Biochemist: The target is a GntR family transcriptional regulator from Alphaproteobacteria: MSTRSLKNAGSDGDAHAWANPITKENLGDRAYLALREALMGGQLKPGEKLRLRPMSKRFGISATPMREAFLRLVSLDALALDARGTAMVPELTRAELIEIRNIRLDLEGRAAAAAAVNAPEAQIDALEAMHAQLSRAFEAGDHAQAIDLNTQFHLHLCRAGGMPILLEIVENLWVRCGPLLSHLYDGGNPFRDVHPHVTVIEGLRARDPDVTQRAICHDIEHGGQGLLRHAKAEAEAGARSAAR

The starting nanobody, numbered sequentially along its chain, is: QVQLVESGGGLVQAGGSLRLSCAVSGRIDDTYALGWFRQAPGKEREFVATILVLSGFILYADSVKGRFTISRDTAKNMVFLQMNSLKIEDTALYYCAVRSFRNGNSSENDEAYTYWGQGTQVTVSS

Here is the predicted structure of the unmutated complex.
């Protein structure tokens, strides 16, 4: 009895019996993150079905962690289940896209204003480089890369706002609207003059929170107009299909 | 140094229009924004409009949006304020102002502006 009380009882004893060994593999979490990035970057299309076994083979994992990743995305409304229980990329309605846009205006605008006050110059430099890459991708006709760089610009701007809870909320909105972003440039370049990202960077460098906020909100409102037209067309296409 | 001279003020009836001009002279190589402010008797100076030098991005006060238009002639170093549908409440001394990149503040805050003109009076009668 006498020697037991001094031999690291806190780490060997009853006080930590609830602590189990951590598994060395987090395959479900890694599959979840990979799917999440693909959704945000527009690499999965609306209505696309994600079948368990082909996707498991693609990732080189078993069905259990793959199903875990799918169900986690379903719980976030980033994936839906069809009538047979198959995971699929949901199709946003016009009403859902408008609601997401309005929330993004509030949250990304707030983050942009905070970034103007607080972001280090290195973060502003990174945003400028990212927009330069976006411009080159768009001019080269690489819309997939331009879409991904646009997503990254918005998320990095939000990160520069220094509000990690806000960033998480914004990321979840981007996961849900990301597949529809494949249509972002279907109507060509939405901006005739200076791209709003340039004005965002200008406001950041001048430490002007009002300009920075208004510039990113202008980008969201006008850059996304093509998405609204496509969402309405998808709703009309769905109605026509249902009427059959 | 930067110097500013406003002109175009005067007396006008409500519903009328005026065009203010601001001649900008001197070196402006670190200029971020050009703006219009106004001050009514007994009131604090308030923001009217600003235009960013590099992008041309424009901000308006809510009270003038849709009625006033700021513009710039870079070749002549001029800033303009086209004021339409004037109201009695628009009666004020109107100032042109310049802001550099060095002043970390909102473009709506007059403390962000380094150089000011003498002002031009706008009087709107009923």
């Amino acid at each position: 009895m006498s020697t037991r009380s001094l031999k690291n009882a806190g780490s060997d004893g009853d006080a930590h019996a609830w602590a189990n060994p951590i598994t060395k593999e987090n395959l479900g979490d890694r599959a979840y993150l990979a799917l999440r990035e693909a959704l945000m970057g527009g690499q999965l299309k609306p209505g696309e079905k994600l079948r368990l076994r082909p996707m498991s083979k693609r990732f080189g994992i078993s069905a259990t962690p793959m199903r875990e990743a799918f169900l986690r995305l379903v719980s976030l409304d980033a994936l839906a289940l069809d009538a047979r229980g198959t995971a699929m990329v949901p199709e946003l309605t016009r009403a859902e896209l408008i609601e997401i846009r309005n929330i993004r205006l509030d949250l990304e605008g707030r983050a942009a204003a905070a970034a103007a006050v607080n972001a280090p110059e290195a973060q502003i430099d990174a945003l400028e480089a990212m927009h330069a890459q976006l411009s080159r991708a768009f001019e080269a006709g690489d819309h997939a890369q331009a879409i991904d760089l646009n997503t990254q610009f918005h998320l990095h701007l939000c990160r520069a706002g220094g509000m990690p809870i806000l960033l998480e909320i914004v990321e979840n909105l981007w996961v849900r609207c990301g597949p529809l972003l494949s249509h972002l440039y279907d109507g060509g370049n939405p901006f005739r003059d200076v791209h709003p990202h340039v004005t965002v960077i200008e406001g950041l460098r001048a430490r002007d929170p009002d300009v920075t906020q208004r510039a990113i909100c202008h980008d969201i409102e006008h850059g996304g107009q093509g998405l609204l037209r496509h969402a309405k067309a998808e709703a009309e296409a769905g109605a026509r299909s249902a009427a059959r | 140094q930067v110097q500013l001279v406003e002109s175009g003020g005067g007396l006008v009836q409500a519903g009328g229009s005026l065009r203010l001009s601001c001649a900008v002279s001197g070196r402006i190589d670190d200029t971020y924004a050009l703006g219009w402010f106004r001050q009514a008797p007994g009131k604090e100076r308030e923001f009217v409009a600003t235009i960013l030098v590099l992008s041309g991005f424009i901000l308006y006060a809510d009270s003038v949006k849709g009625r006033f238009t700021i513009s710039r002639d870079t070749a002549k170093n001029m800033v303009f304020l086209q004021m339409n549908s004037l109201k009695i409440e628009d009666t004020a001394l109107y100032y042109c102002a310049v802001r550099s990149f060095r002043n970390g503040n909102s473009s709506e805050n007059d403390e962000a502006y380094t150089y000011w003109g003498q002002g031009t009076q706008v009087t709107v009668s009923s």

How does it sit?

Structural biologist: It covers two target helices and the loop between them, roughly Thr199 to Ala215. The binder's CDR1 and CDR2 lie mostly against the helices, while CDR3 follows the loop around Arg207 and Asp208. The structures are predicted, and every effect comes from comparing computed interfaces, not from measurement.

Biochemist: The binder's Arg99 hydrogen-bonds to the backbone of target Ala206 and forms a salt bridge with Asp208. Does R99E do anything to binding at all?

Structural biologist: Yes, it is predicted to weaken it greatly, and no reliable pose emerges. Glutamate cannot donate that hydrogen bond and probably repels Asp208. The starting design remains the parent, our best so far.

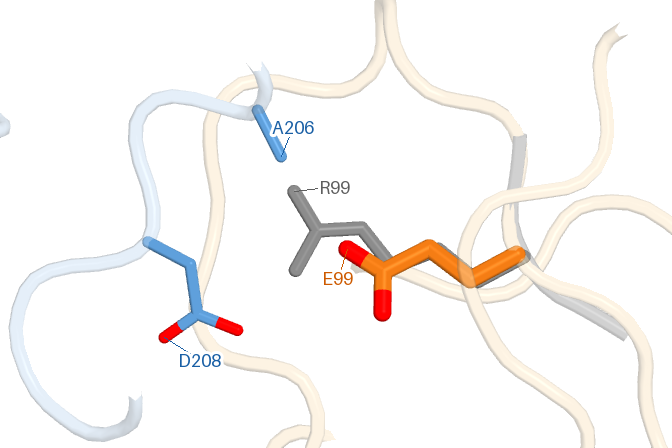
R99E beside target Ala206 and Asp208, with the old side chain gray, the new one orange and target residues blue. Throughout, dashed lines are the polar contacts of just the one model drawn; the description keeps to bonds found in a majority of the models.

Biochemist: The binder's Asn105 makes a backbone-to-backbone hydrogen bond with target Arg207. What happens to binding in the N105G variant?

Structural biologist: It likely goes up, and this becomes the parent. The bond survives, since it needs no side chain. The contacts don't explain the gain, though glycine may let the loop bend more comfortably.

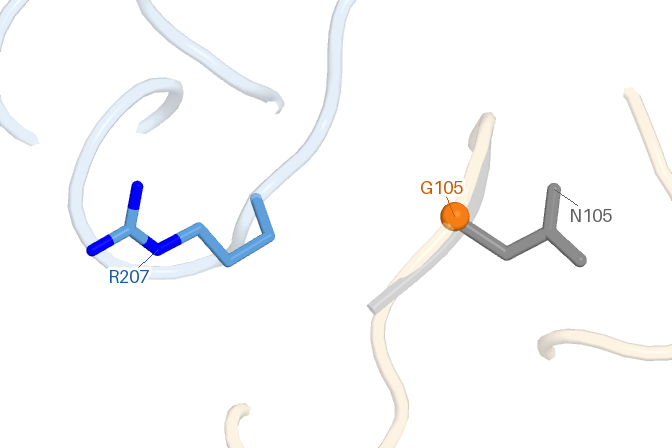
N105G beside target Arg207.

Biochemist: Back to Arg99, with its links to Ala206 and Asp208. Should I expect R99K to leave binding intact, or change it?

Structural biologist: Expect a change for the better, so we keep it. Lysine holds the Ala206 hydrogen bond but drops the salt bridge. A positive donor seems to suit this spot, though the contacts don't show why lysine beats arginine.

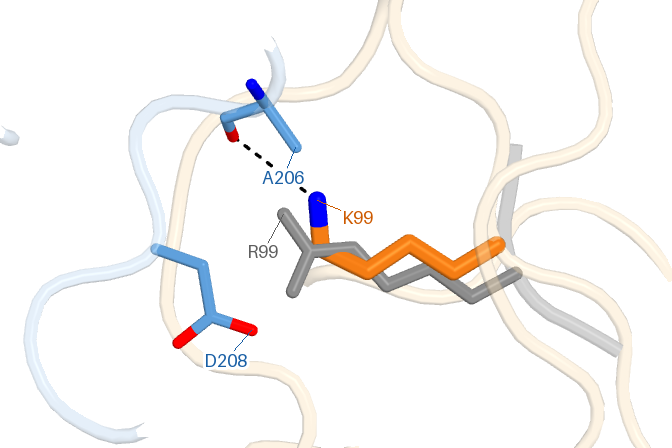
R99K beside target Ala206 and Asp208.

Biochemist: The binder's Tyr32 rests against Glu202, Ala206 and Asp208, hydrogen-bonding to the last, and its Leu52 touches Glu202 and Val211. Is binding lost with Y32E/L52Q?

Structural biologist: Yes, predicted binding falls sharply, with no convincing placement. Glutamate would add negative charge near two target acids, and glutamine would make a greasy contact polar. Either swap could be responsible, and neither is kept.

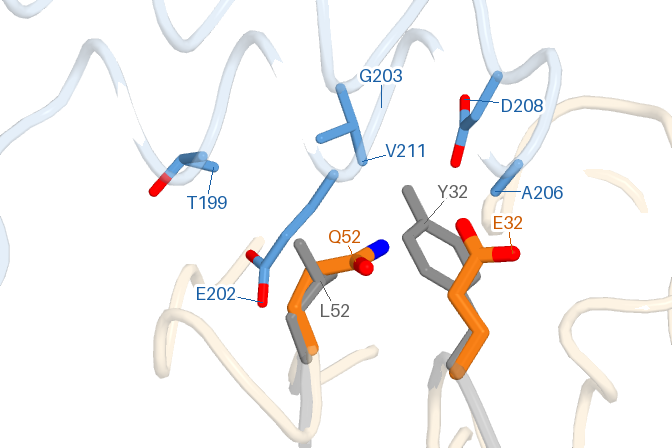
Y32E/L52Q laid onto the parent's pose, near target Glu202, Ala206, Asp208 and Val211.

Biochemist: In the parent, Ser55 touches target Val194 and hydrogen-bonds to Thr199 and Glu202, while Phe101 lies against Glu202, Arg205 and Ala206. Does S55N/F101T affect binding?

Structural biologist: Yes, it weakens predicted binding, so the parent stays. Asn55 keeps Val194 and Thr199 but loses the Glu202 bonds, and Thr101 makes no lasting contact. The binder's Tyr32 also loses some packing, and Lys99 trades Ala206 for Asp208. Both new side chains may fit less well, but their effects can't be separated.

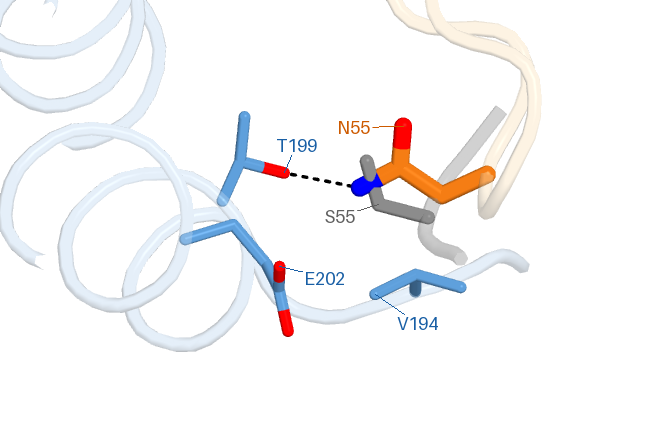
S55N beside target Val194, Thr199 and Glu202.

Biochemist: Take that same serine, bonded to Thr199 and Glu202. What happens with S55G alone?

Structural biologist: Binding likely goes down a long way; the nanobody finds no dependable pose, and the swap is dropped. Glycine has no hydroxyl and loosens the backbone, which suggests serine anchors CDR2 here.

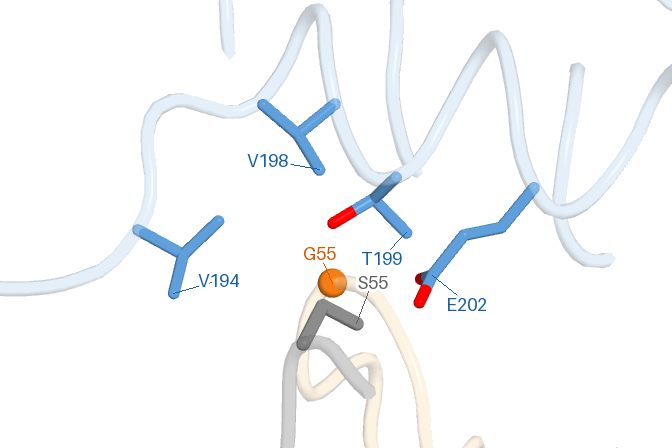
S55G laid onto the parent's pose, near target Val194, Thr199 and Glu202.

Biochemist: Gly105 holds the backbone bond to target Arg207. Should I expect G105H to preserve binding, or change it?

Structural biologist: Expect a change, much for the worse, so glycine stays. Histidine only grazes Arg207 and Asp208, without the backbone bond. The binder's Lys99 lets go of Ala206, and Phe101 of Arg205. The ring may push CDR3 out of register.

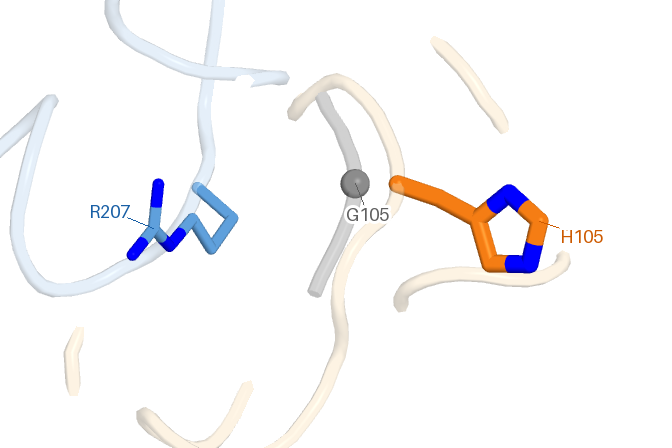
G105H beside target Arg207.

Biochemist: And with G105E, at that same contact with Arg207, is binding lost?

Structural biologist: Yes, it declines steeply in the prediction, leaving no trustworthy pose, and the parent stands. An acid near arginine sounds attractive, but the contact here is through backbone. Glycine and asparagine both adopt turn geometries that other residues resist, which could explain all four residues seen here.

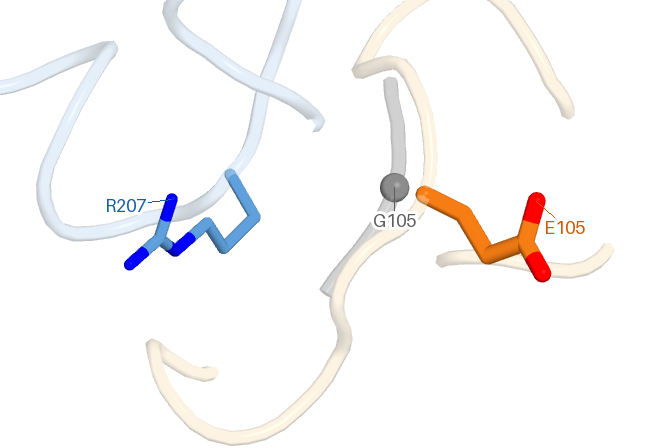
G105E beside target Arg207.

Biochemist: The binder's Leu54 touches Glu202. Its Glu108 forms a salt bridge with target Arg214 but also sits against the like-charged Asp210. Does L54K/E108R do anything?

Structural biologist: Yes, it strengthens predicted binding and becomes the parent. Lys54 hardly reaches Glu202, while Arg108 lies against Asp210, and the Arg214 bridge is gone. Relieving repulsion and adding positive charge near target acids may help, but neither swap can be credited alone.

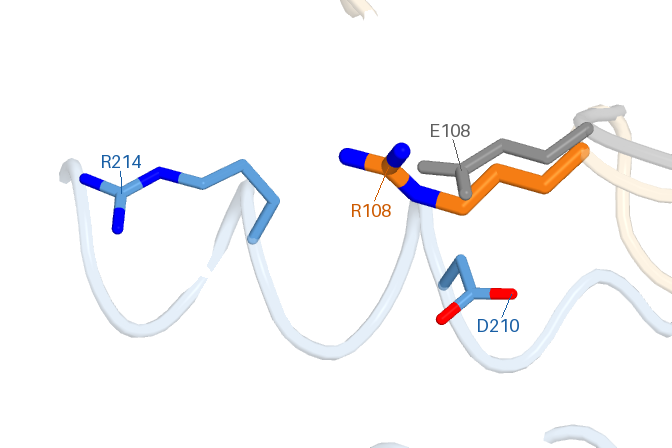
E108R beside target Asp210 and Arg214.

Biochemist: The binder's Phe57 covers Thr199, Arg214 and Ala215. What happens to binding with F57L?

Structural biologist: It likely goes down, so we keep phenylalanine. Leucine touches Thr199, Val211 and Arg214 but misses Ala215. The binder's Ser55 settles against Thr199 and loses its Glu202 bonds, and Leu52 leaves Glu202 too. The broad ring probably helps seat all of CDR2.

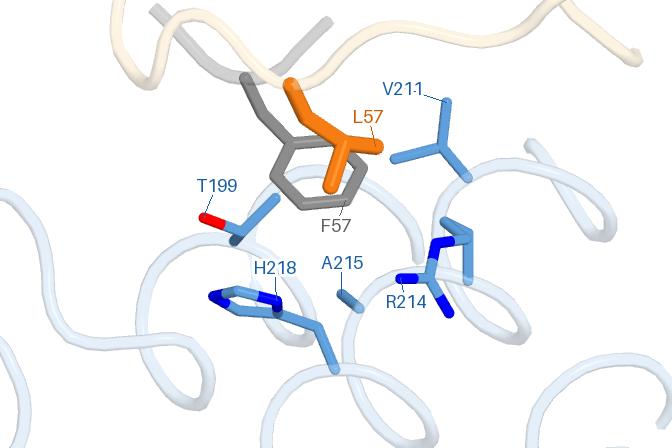
F57L among target Thr199, Val211, Arg214, Ala215 and His218.

Biochemist: The binder's Ser107 hydrogen-bonds to Asp208 through both backbone and side chain. Should I expect S107K to leave binding intact, or change it?

Structural biologist: Expect it to get far worse. No credible complex forms, and the parent is unchanged. Lysine complements aspartate in charge, but is probably too long for a place where serine bonds at close range.

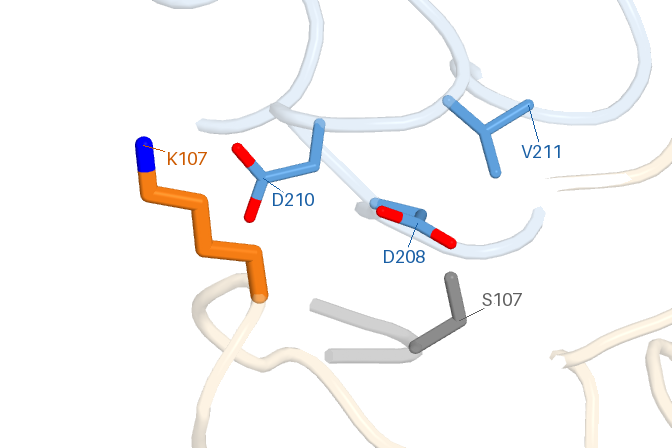
S107K laid onto the parent's pose, near target Asp208, Asp210 and Val211.

Biochemist: Leu52 touches target Glu202 and Val211, and Leu59 touches Val211 and Arg214. Is binding lost with L52V/L59F?

Structural biologist: Yes, predicted binding declines, and both leucines stay. Val52 reaches only Val211, while Phe59 adds Asp210 to the leucine's contacts. The binder's Ser55 gains a bond to Thr199, but Arg108 now sits near the like-charged Arg214. Shape may matter as well as greasiness, though I can't single out either swap.

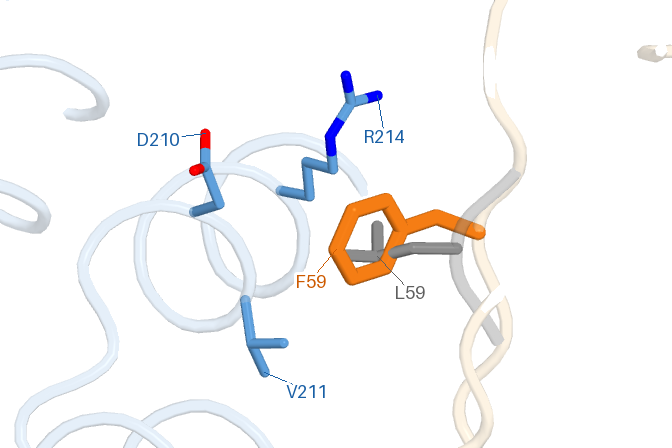
L59F beside target Asp210, Val211 and Arg214.

Biochemist: The binder's Ser106 rests against Pro209 and Asp210 and hydrogen-bonds to the latter. Does S106L alter binding?

Structural biologist: Yes, it is predicted to weaken it severely, so it isn't kept. Leucine touches both residues but loses the hydrogen bond. The binder's Lys99 leaves Ala206 to pair with Asp208, and Arg108 pairs with Asp210 while nearing Arg214. Those new salt bridges apparently can't make up for replacing a small hydroxyl with greasy bulk.

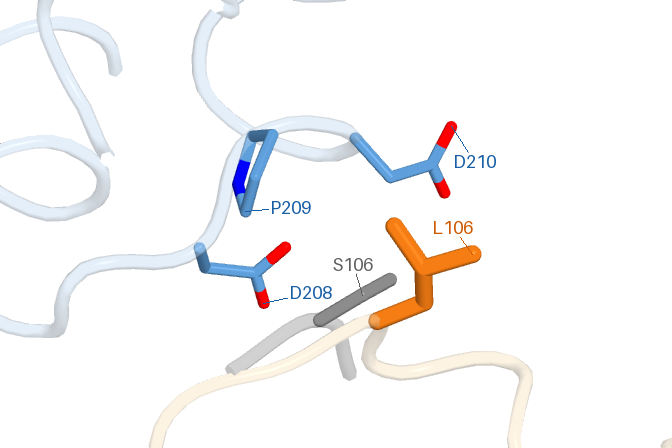
S106L beside target Asp208, Pro209 and Asp210.

Biochemist: Phe101 now lies against target Arg205 and Ala206. What happens in the F101W variant?

Structural biologist: Binding likely stays put, and so does the parent. Tryptophan keeps both contacts and adds Glu202, while the binder's Lys99 loses its Ala206 bond. There seems to be room for a larger ring, without net benefit.

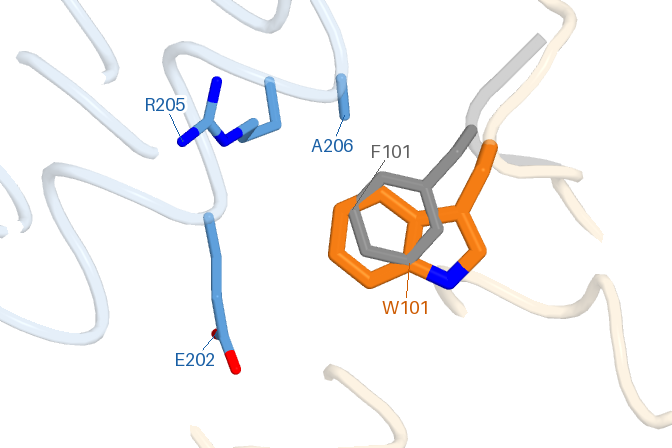
F101W beside target Glu202, Arg205 and Ala206.

Biochemist: Which design comes out best overall?

Structural biologist: The one carrying L54K/R99K/N105G/E108R. Its modelled interface is confident, and its predicted binding is far better than at the start. Its sequence is: QVQLVESGGGLVQAGGSLRLSCAVSGRIDDTYALGWFRQAPGKEREFVATILVKSGFILYADSVKGRFTISRDTAKNMVFLQMNSLKIEDTALYYCAVKSFRNGGSSRNDEAYTYWGQGTQVTVSS

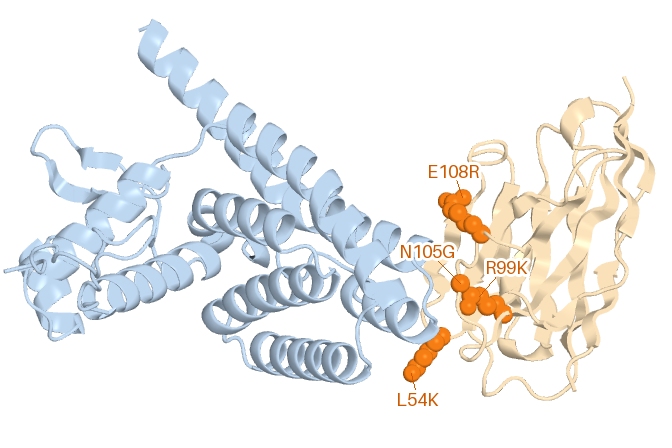
The final complex, with the target pale blue, the binder pale orange and side chains that differ from the start as orange spheres.

Biochemist: So what does this target want from a binder?

Structural biologist: Along the target's loop, the predictions favor small residues that bond closely: glycine at binder position 105 against Arg207's backbone, and serines at 106 and 107 for Asp210 and Asp208. They also favor lysine at 99, by Ala206, and, as a pair, Lys54 and Arg108.

On the helices, they favor Ser55 bonding to Glu202 and Phe57 covering Thr199, Arg214 and Ala215. Either phenylalanine or tryptophan serves at 101, against Arg205 and Ala206. Tyr32, by Glu202 and Asp208, and Leu52 and Leu59, around Val211, look worth keeping, though they were only changed in pairs.

They argue against an acid at 99, removing the hydroxyl at 55, shrinking the ring at 57, and bulky side chains at 105 to 107, even when the charge looks complementary.